Q: What chemical problem does this site pose for an antibody?

A: The target is a bAvd-like domain-containing protein from Gammaproteobacteria. Its mostly helical site mixes nonpolar side chains with charges of both signs, so a binder must cover greasy surface while accommodating arginines and a glutamate.

Q: The target sequence is: MSRQYRDAIISSEQMQIIKKFDTVVNYIYPIMQNAPRVHAVLRDKIINALFEQVDLFIKAGKSGQKSKLYLCDAGLANLRYLIRFATKSAQKIFTPRQHAVALTRISECGSMLNSWINKSK

The starting antibody Fv is: VH: QVQLVQSGAEVKKPGSSVKVSCKASGGLNRFYEISWVRQAPGQGLEWMGGIIPAFGIRNYAQKFQGRVTITADESTSTAYMELSSLRSEDTAVYYCARMDLDEDSLDSFSVWGQGTMVTVSS VL: QSVLTQPPSVSGAPGQRVTISCTGGNSNIVGLGQVHWYQQLPGAAPKLLIYGNDERASGVPDRFSGSQSGTSASLAITGLQADDEADYYCQSVSSDETDFFFGGGTQLTVL

Co-folded model of the target and the binder:
């Protein structure tokens, strides 16, 4: 079996987790597009964090390095922080229900990432 | 294949309260929403409110704010809807519906209970 | 007065195509809140047919389809059958996802 074929098989975790993370992006992105202008910096920070997370997953799959998977985990933790901050009463960019849906979907990605980390040993 | 089973029909007097239960079974996800939807005889569907137990979130339709209380007991996988100060206009079939927060069909009602008839009469 | 407006009734002959409209304002807009469709047979609980404007729920035949344009959505039923005689509801959510809205319902009669 060629290395290119094995790389495609090995990157199936990358493909699955990015597919799941699409549900996070598709949920949060429209909410950010409707955020008030006064919160433009926070909105842009969250949007950047969403797409940077995808970049982290791709790099982890291509490199095969466990250290890259821990960076993916740190990226998810950063997203949780930003979304919680955006939900607080002063910002109110997310409603409590929107926050719950976003956290649930990020948590599913975190569970998949933990499984991936355990397999990389 | 989540299933929702509701408590039985009730006959109530005006001014009293009713509490309907909705027990979930099957492959249960921890992160879900239970909504309550009612239907008066010959009328359409009307959303009353919902609960996300894991996050302690409750949302009520404005029409029912102050009269409806929605609770859940996660240890028994059971949600409850209590409607107070009953009037004859509250005569309806009351449905519960469930959605896991990770579903593609988010914000729809994919799984329904069988309904509970509540009759308010003197 | 429903926030989502449906015709009270529609009819068609077996084998024909019928459509049911669902029209809303911008605040509960069809494009942002996405429209879901339910079939309610007599004496039964509602059943999800279409979610997200055009996605069929599991087990729903492809002769049921949904579409959306502007502030309006449509449910189309082709190859109409006697068993399709039911009430049909559209549903959406407020932009903050805290309020859920049903249309007034459409009674489909198969002649």
């Amino acid at each position: 079996m060629s290395r290119q074929y094995r790389d495609a098989i090995i990157s199936s975790e990358q493909m699955q987790i990015i597919k799941k993370f699409d549900t996070v992006v598709n949920y949060i992105y429209p909410i950010m597009q409707n955020a008030p202008r006064v919160h433009a910096v926070l909105r842009d920070k969250i949007i950047n964090a969403l797409f940077e997370q995808v970049d982290l997953f791709i790099k982890a799959g291509k490199s095969g390095q466990k250290s890259k998977l821990y960076l993916c985990d740190a990226g998810l933790a950063n997203l949780r922080y930003l979304i919680r901050f955006a939900t607080k009463s002063a910002q109110k960019i997310f409603t409590p229900r929107q926050h719950a849906v976003a956290l649930t979907r990020i948590s599913e990605c975190g569970s998949m990432l933990n499984s991936w980390i355990n397999k990389s040993k | 294949q989540v299933q929702l089973v509701q408590s039985g029909a009730e006959v109530k007097k005006p001014g009293s309260s009713v509490k309907v239960s909705c027990k979930a079974s099957g492959g249960l996800n921890r992160f879900y929403e239970i909504s309550w939807v009612r239907q008066a005889p010959g009328q359409g569907l009307e959303w009353m409110g919902g609960i996300i137990p894991a996050f302690g979130i409750r949302n009520y339709a404005q029409k029912f704010q102050g009269r409806v209380t929605i609770t859940a007991d996660e240890s028994t996988s059971t949600a409850y809807m209590e409607l107070s100060s009953l009037r004859s206009e509250d005569t309806a079939v009351y449905y519960c519906a469930r959605m896991d927060l990770d579903e593609d069909s988010l914000d729809s009602f994919s799984v329904w209970g069988q309904g509970t008839m509540v009759t308010v009469s003197s | 007065q429903s926030v989502l407006t449906q015709p009270p009734s529609v009819s068609g002959a077996p084998g024909q195509r019928v459509t049911i409209s669902c029209t809303g304002g911008n605040s509960n807009i069809v494009g942002l809140g996405q429209v879901h469709w339910y079939q309610q047979l007599p004496g039964a609980a509602p059943k999800l047919l279409i979610y997200g404007n055009d996605e069929r729920a599991s087990g729903v035949p492809d002769r049921f389809s949904g579409s959306q344009s502007g502030t309006s959505a449509s449910l189309a039923i082709t190859g109409l059958q006697a068993d399709d005689e039911a009430d049909y509801y559209c549903q959406s959510v407020s932009s903050d996802e805290t309020d859920f809205f049903f249309g007034g319902g459409t009674q489909l009669t198969v002649l």

How are the designs judged?

A: Structures and binding effects are all computed from the modelled interface, and none is measured. Each design is compared with the parent sequence, the best so far. Numbering runs sequentially along each chain.

Q: Is heavy-chain D102→L with light-chain L32→N a gain, a loss or neutral for binding?

A: A predicted gain, and both mutations enter the parent sequence. In CDR-H3, D102 forms a salt bridge with target K20 but sits against the like charge of target E108. Leucine gives up the bridge, removes that repulsion and lies against target T104, R105 and E108. Light-chain L32 only grazes the target, and asparagine makes no steady contact. The leucine is the likelier cause, though it is not isolated.

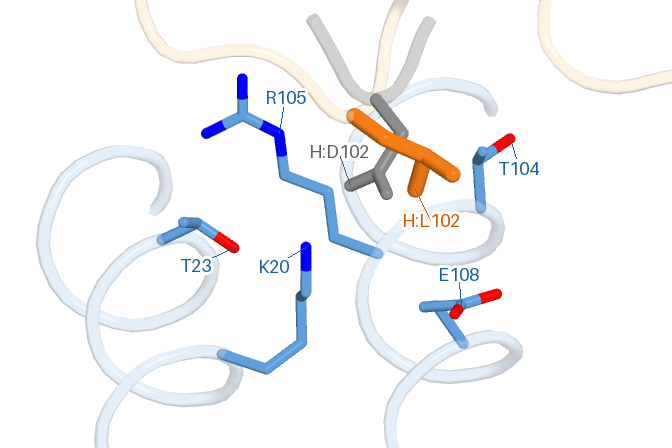
Heavy-chain D102→L near target K20, T104, R105 and E108, with the old side chain gray, the new one orange and target residues blue. Dashes in these pictures mark polar contacts in a single prediction; a bond that most other predictions lack is treated as absent in the text.

Q: Is heavy-chain D104→P with L106→P an upgrade?

A: More of a sidegrade in the prediction, so the parent sequence stays. Position 104 loses a faint touch on target T23. P106 keeps leucine's contacts with target Y27 and V101 and adds a backbone hydrogen bond to target R97, but heavy-chain D107 loses its salt bridge to that arginine. These changes may cancel.

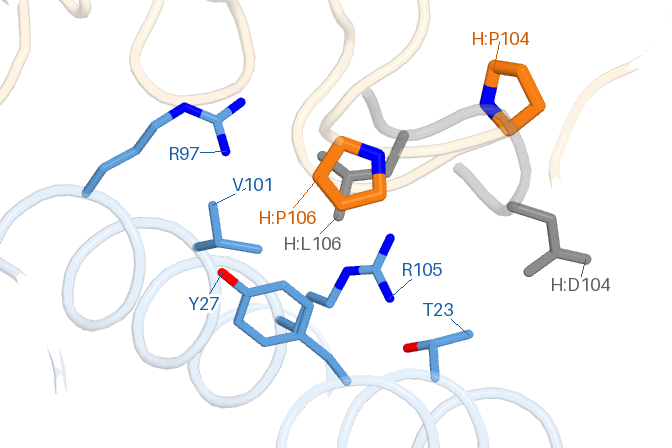
Heavy-chain D104→P and L106→P near target T23, Y27, R97 and V101.

Q: Is binding better after heavy-chain D104→Y with L106→W?

A: No, it is predicted to be far worse. The antibody has no reliable placement, so new contacts cannot be read. Two large aromatics may crowd the place where L106 meets target Y27 and V101.

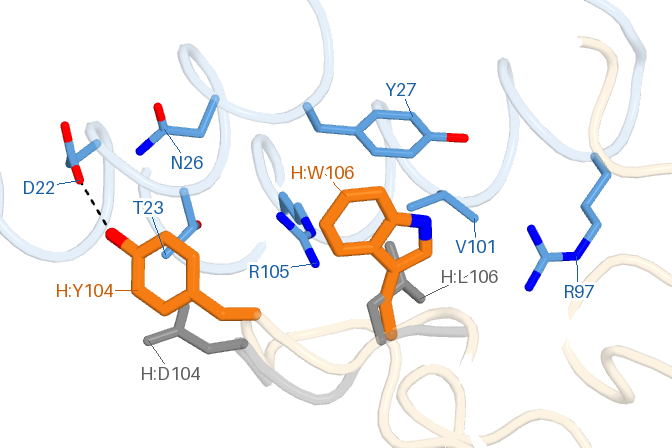
Heavy-chain D104→Y and L106→W near target T23, N26, Y27 and V101.

Q: Should heavy-chain L101→F with L102→S go into affinity maturation?

A: No; the pair seems to undermine predicted binding severely, leaving the binding arrangement uncertain. In the parent sequence, these leucines cover target V101, T104, R105 and E108. Phenylalanine may fit poorly, while serine offers little nonpolar surface.

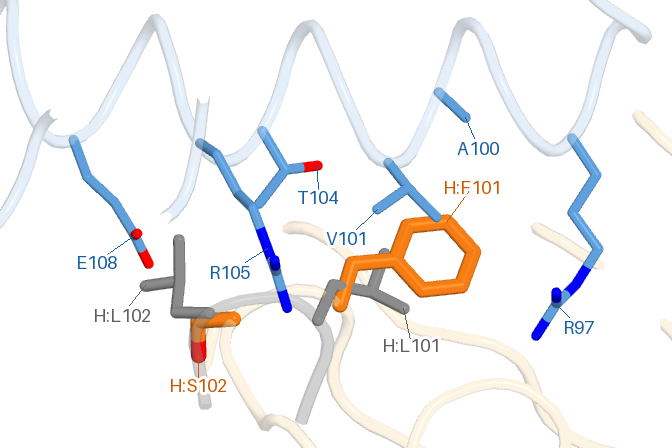
Heavy-chain L101→F and L102→S near target V101, T104, R105 and E108.

Q: What does heavy-chain E33→I with L101→R do to affinity?

A: It sharply reduces predicted affinity, and no dependable complex emerges. Isoleucine cannot replace the salt bridge from E33, in CDR-H1, to target R97. Arginine brings charge to a position facing nonpolar target V101. Either could be responsible.

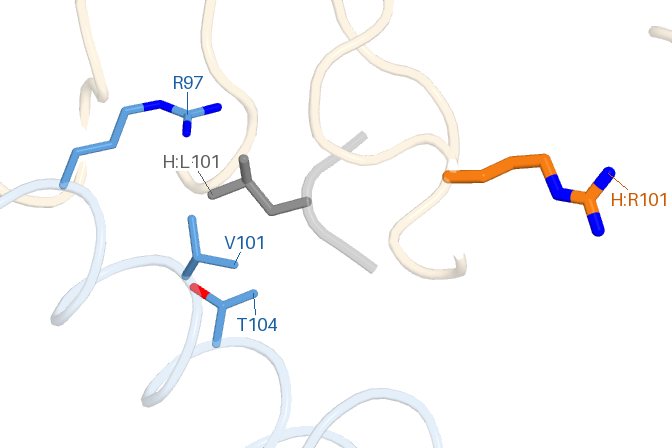
Heavy-chain L101→R, laid onto the earlier design's pose, near target R97, V101 and T104.

Q: How would you label light-chain Q34→E: gain, loss or neutral?

A: Neutral, as computed, and it is not kept. Neither residue at this CDR-L1 position touches the target steadily, which fits the result despite small contact gains elsewhere.

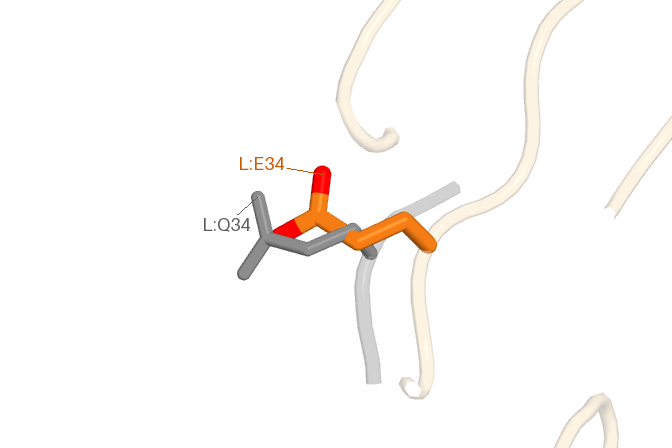
Light-chain Q34→E, with no target residue close enough to draw.

Q: Is heavy-chain L102→S with light-chain V30→G an upgrade?

A: No, a predicted downgrade. Serine keeps contact with target E108 but loses T104 and R105, and light-chain S95 loses its backbone hydrogen bond to target Q98. Light-chain position 30 has no steady contact either way. Lost leucine coverage is the likelier cause, though glycine could also loosen its loop.

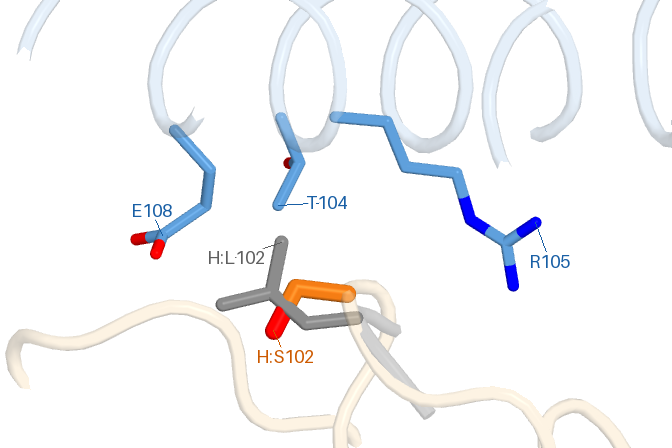
Heavy-chain L102→S near target T104, R105 and E108.

Q: Does heavy-chain F31→N with light-chain E97→G leave binding better, or not?

A: Better, the prediction says, and both join the parent sequence. N31 touches target T104, as phenylalanine does. In CDR-L3, glycine gives up glutamate's salt bridge to target R97, its hydrogen bond to Y27 and its contacts with Y27 and Q98. It gains a backbone hydrogen bond to R97, while light-chain D96 settles against target T95. A closer backbone fit may outweigh those losses, but neither mutation can take the credit alone.

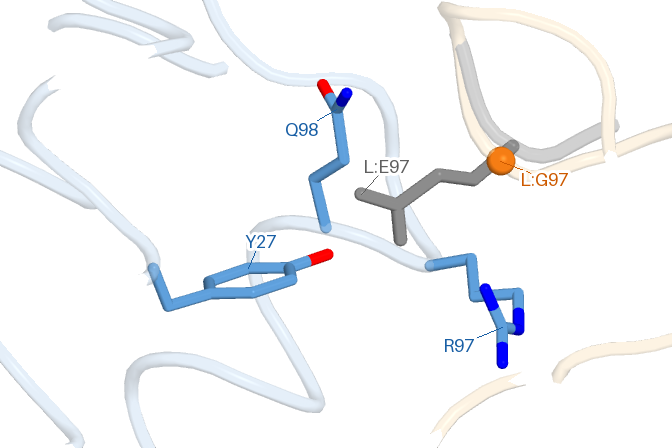
Light-chain E97→G near target Y27, R97 and Q98.

Q: Does heavy-chain F55→Y with D107→L belong in affinity maturation?

A: No; predicted binding falls steeply, with no trustworthy placement. Tyrosine adds a hydroxyl where F55, in CDR-H2, rests against nonpolar target A100 and L103. Leucine removes the charge that pairs D107 with target R97. Both are plausible liabilities.

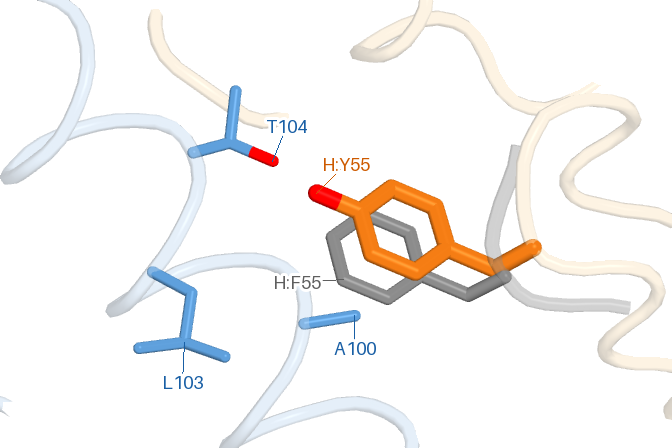
Heavy-chain F55→Y, laid onto the earlier design's pose, near target A100, L103 and T104.

Q: What does heavy-chain I57→V do to affinity?

A: It raises predicted affinity and is carried forward. This CDR-H2 residue keeps its contact with target P96 and now also meets R97, while light-chain D96 gains a backbone hydrogen bond to target Q98. Being one carbon smaller, valine may let the surfaces sit closer.

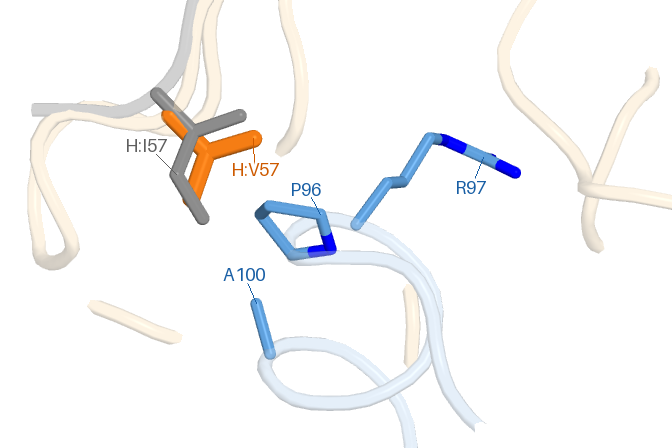
Heavy-chain I57→V near target P96, R97 and A100.

Q: Gain, loss or neutral for heavy-chain L101→I with L102→K?

A: A large predicted loss. Isoleucine preserves the contacts with target V101 and T104 and the backbone hydrogen bond to R105. Lysine touches target E108 without a salt bridge and loses T104 and R105. Reduced coverage and a positive charge near R105 may explain it, though isoleucine's different branching could also matter.

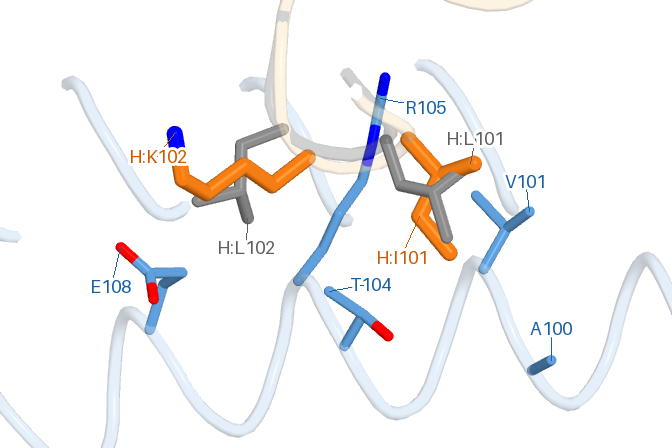
Heavy-chain L101→I and L102→K near target V101, T104, R105 and E108.

Q: Is light-chain G97→Y an upgrade?

A: No, a downgrade as modelled. Tyrosine keeps the backbone hydrogen bond to target R97 and reaches target I31 and Q98. However, light-chain S95 and D96 lose backbone hydrogen bonds to target Q98 and T95, respectively. The ring appears to gain its contacts at the expense of the loop's fit.

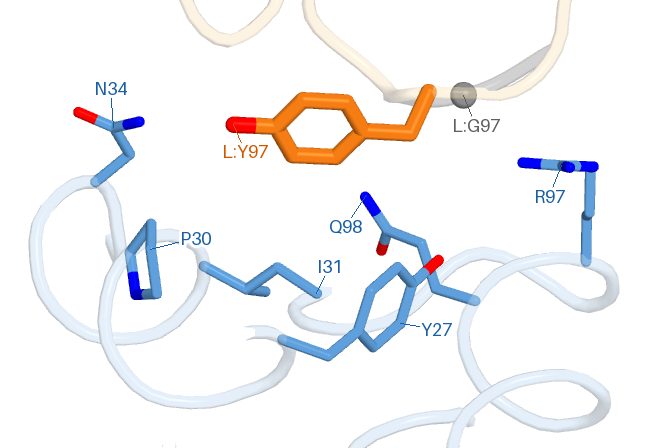
Light-chain G97→Y near target Y27, I31, R97 and Q98.

Q: Is binding better after heavy-chain L106→P alone?

A: No, it is predicted to be far worse. Proline retains target Y27 and V101, adds R105 and makes a backbone hydrogen bond to R97, so the contacts do not explain the drop. The earlier neutral design includes heavy-chain D104→P and has a different parent sequence; either difference could matter.

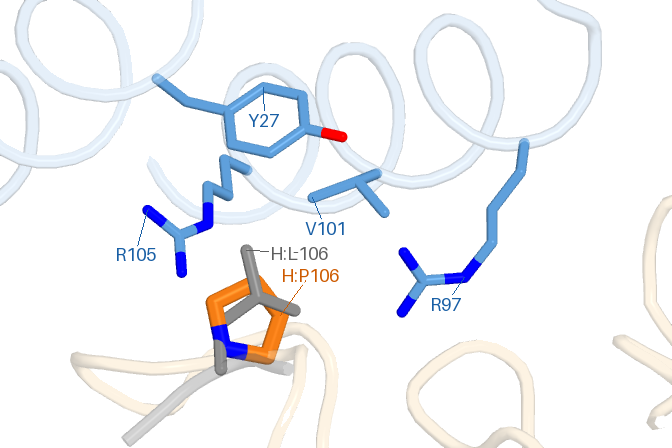
Heavy-chain L106→P near target Y27, R97, V101 and R105.

Q: Should heavy-chain L106→P with light-chain S95→P go into affinity maturation?

A: No; this pair also seems to weaken predicted binding greatly. Light-chain P95 preserves the backbone hydrogen bond to target Q98, and heavy-chain P106 again meets target Y27, V101 and R97. The contacts offer no explanation, but L106→P alone is enough for a large loss.

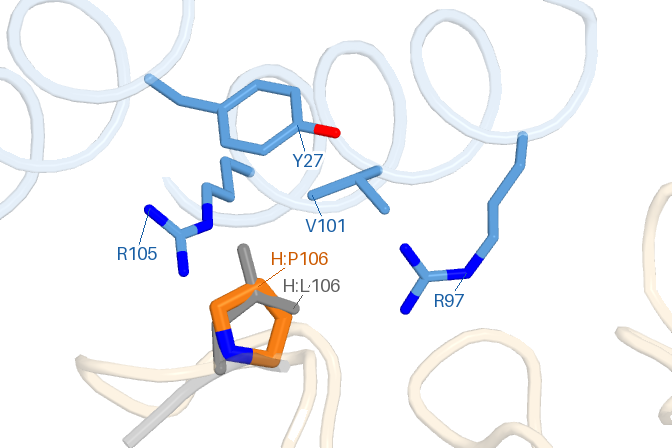
Heavy-chain L106→P near target Y27, R97, V101 and R105.

Q: What does heavy-chain L102→W with D107→W do to affinity?

A: It greatly reduces predicted affinity. W102 keeps target T104 and E108 but loses R105. W107 lies against target Y27 and R97, forfeiting the salt bridge. Despite some new contacts elsewhere, light-chain S95 and D96 lose backbone hydrogen bonds to target Q98 and T95, suggesting that the bulk shifts the interface.

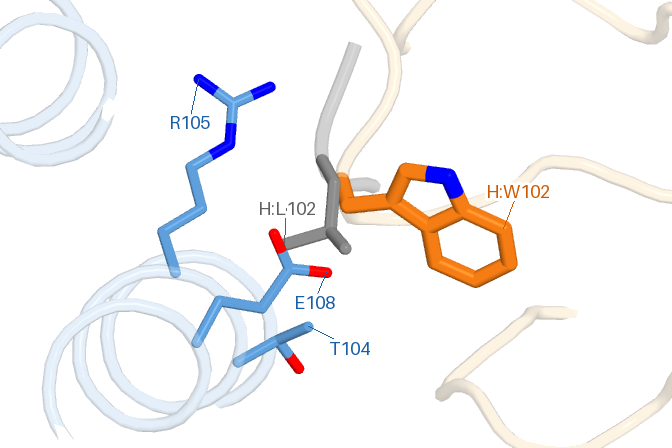
Heavy-chain L102→W near target T104, R105 and E108.

Q: Which design is best overall?

A: The one combining heavy-chain F31→N, I57→V and D102→L with light-chain L32→N and E97→G. It is predicted to bind far better than the start, with a confidently modelled interface. Its sequence is: VH: QVQLVQSGAEVKKPGSSVKVSCKASGGLNRNYEISWVRQAPGQGLEWMGGIIPAFGVRNYAQKFQGRVTITADESTSTAYMELSSLRSEDTAVYYCARMDLLEDSLDSFSVWGQGTMVTVSS VL: QSVLTQPPSVSGAPGQRVTISCTGGNSNIVGNGQVHWYQQLPGAAPKLLIYGNDERASGVPDRFSGSQSGTSASLAITGLQADDEADYYCQSVSSDGTDFFFGGGTQLTVL

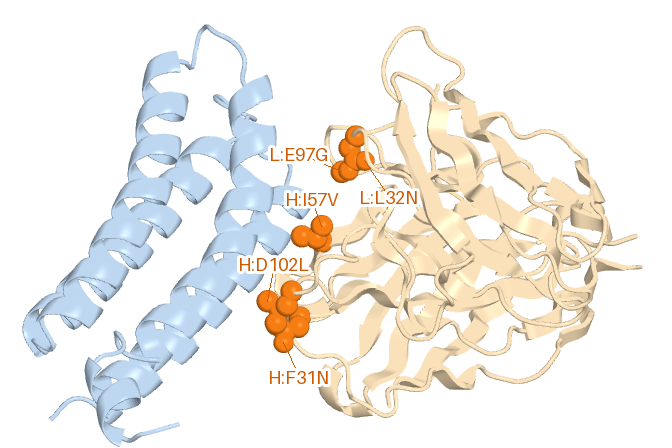
The final complex, with the target pale blue, the binder pale orange and side chains that differ from the start as orange spheres.

Q: What does this target want from a binder?

A: The predictions favor moderately sized nonpolar side chains along its helical face: heavy-chain L101, L102 and L106 over target Y27, V101, T104, R105 and E108, heavy-chain F55 against A100 and L103, and heavy-chain V57 against P96 and R97. They also favor keeping the acidic heavy-chain E33 and D107 paired with target R97, although neither is changed in isolation. Light-chain positions 95 to 97 contribute backbone hydrogen bonds to target T95, R97 and Q98, with glycine preferred over tyrosine at 97.

The predictions discourage large aromatics in the CDR-H3 contact positions, charged or small polar replacements for its leucines, and a lone proline at heavy-chain 106, though most of that evidence comes from paired mutations. Extra contacts are a poor bargain when they seem to disturb the surrounding loop's fit.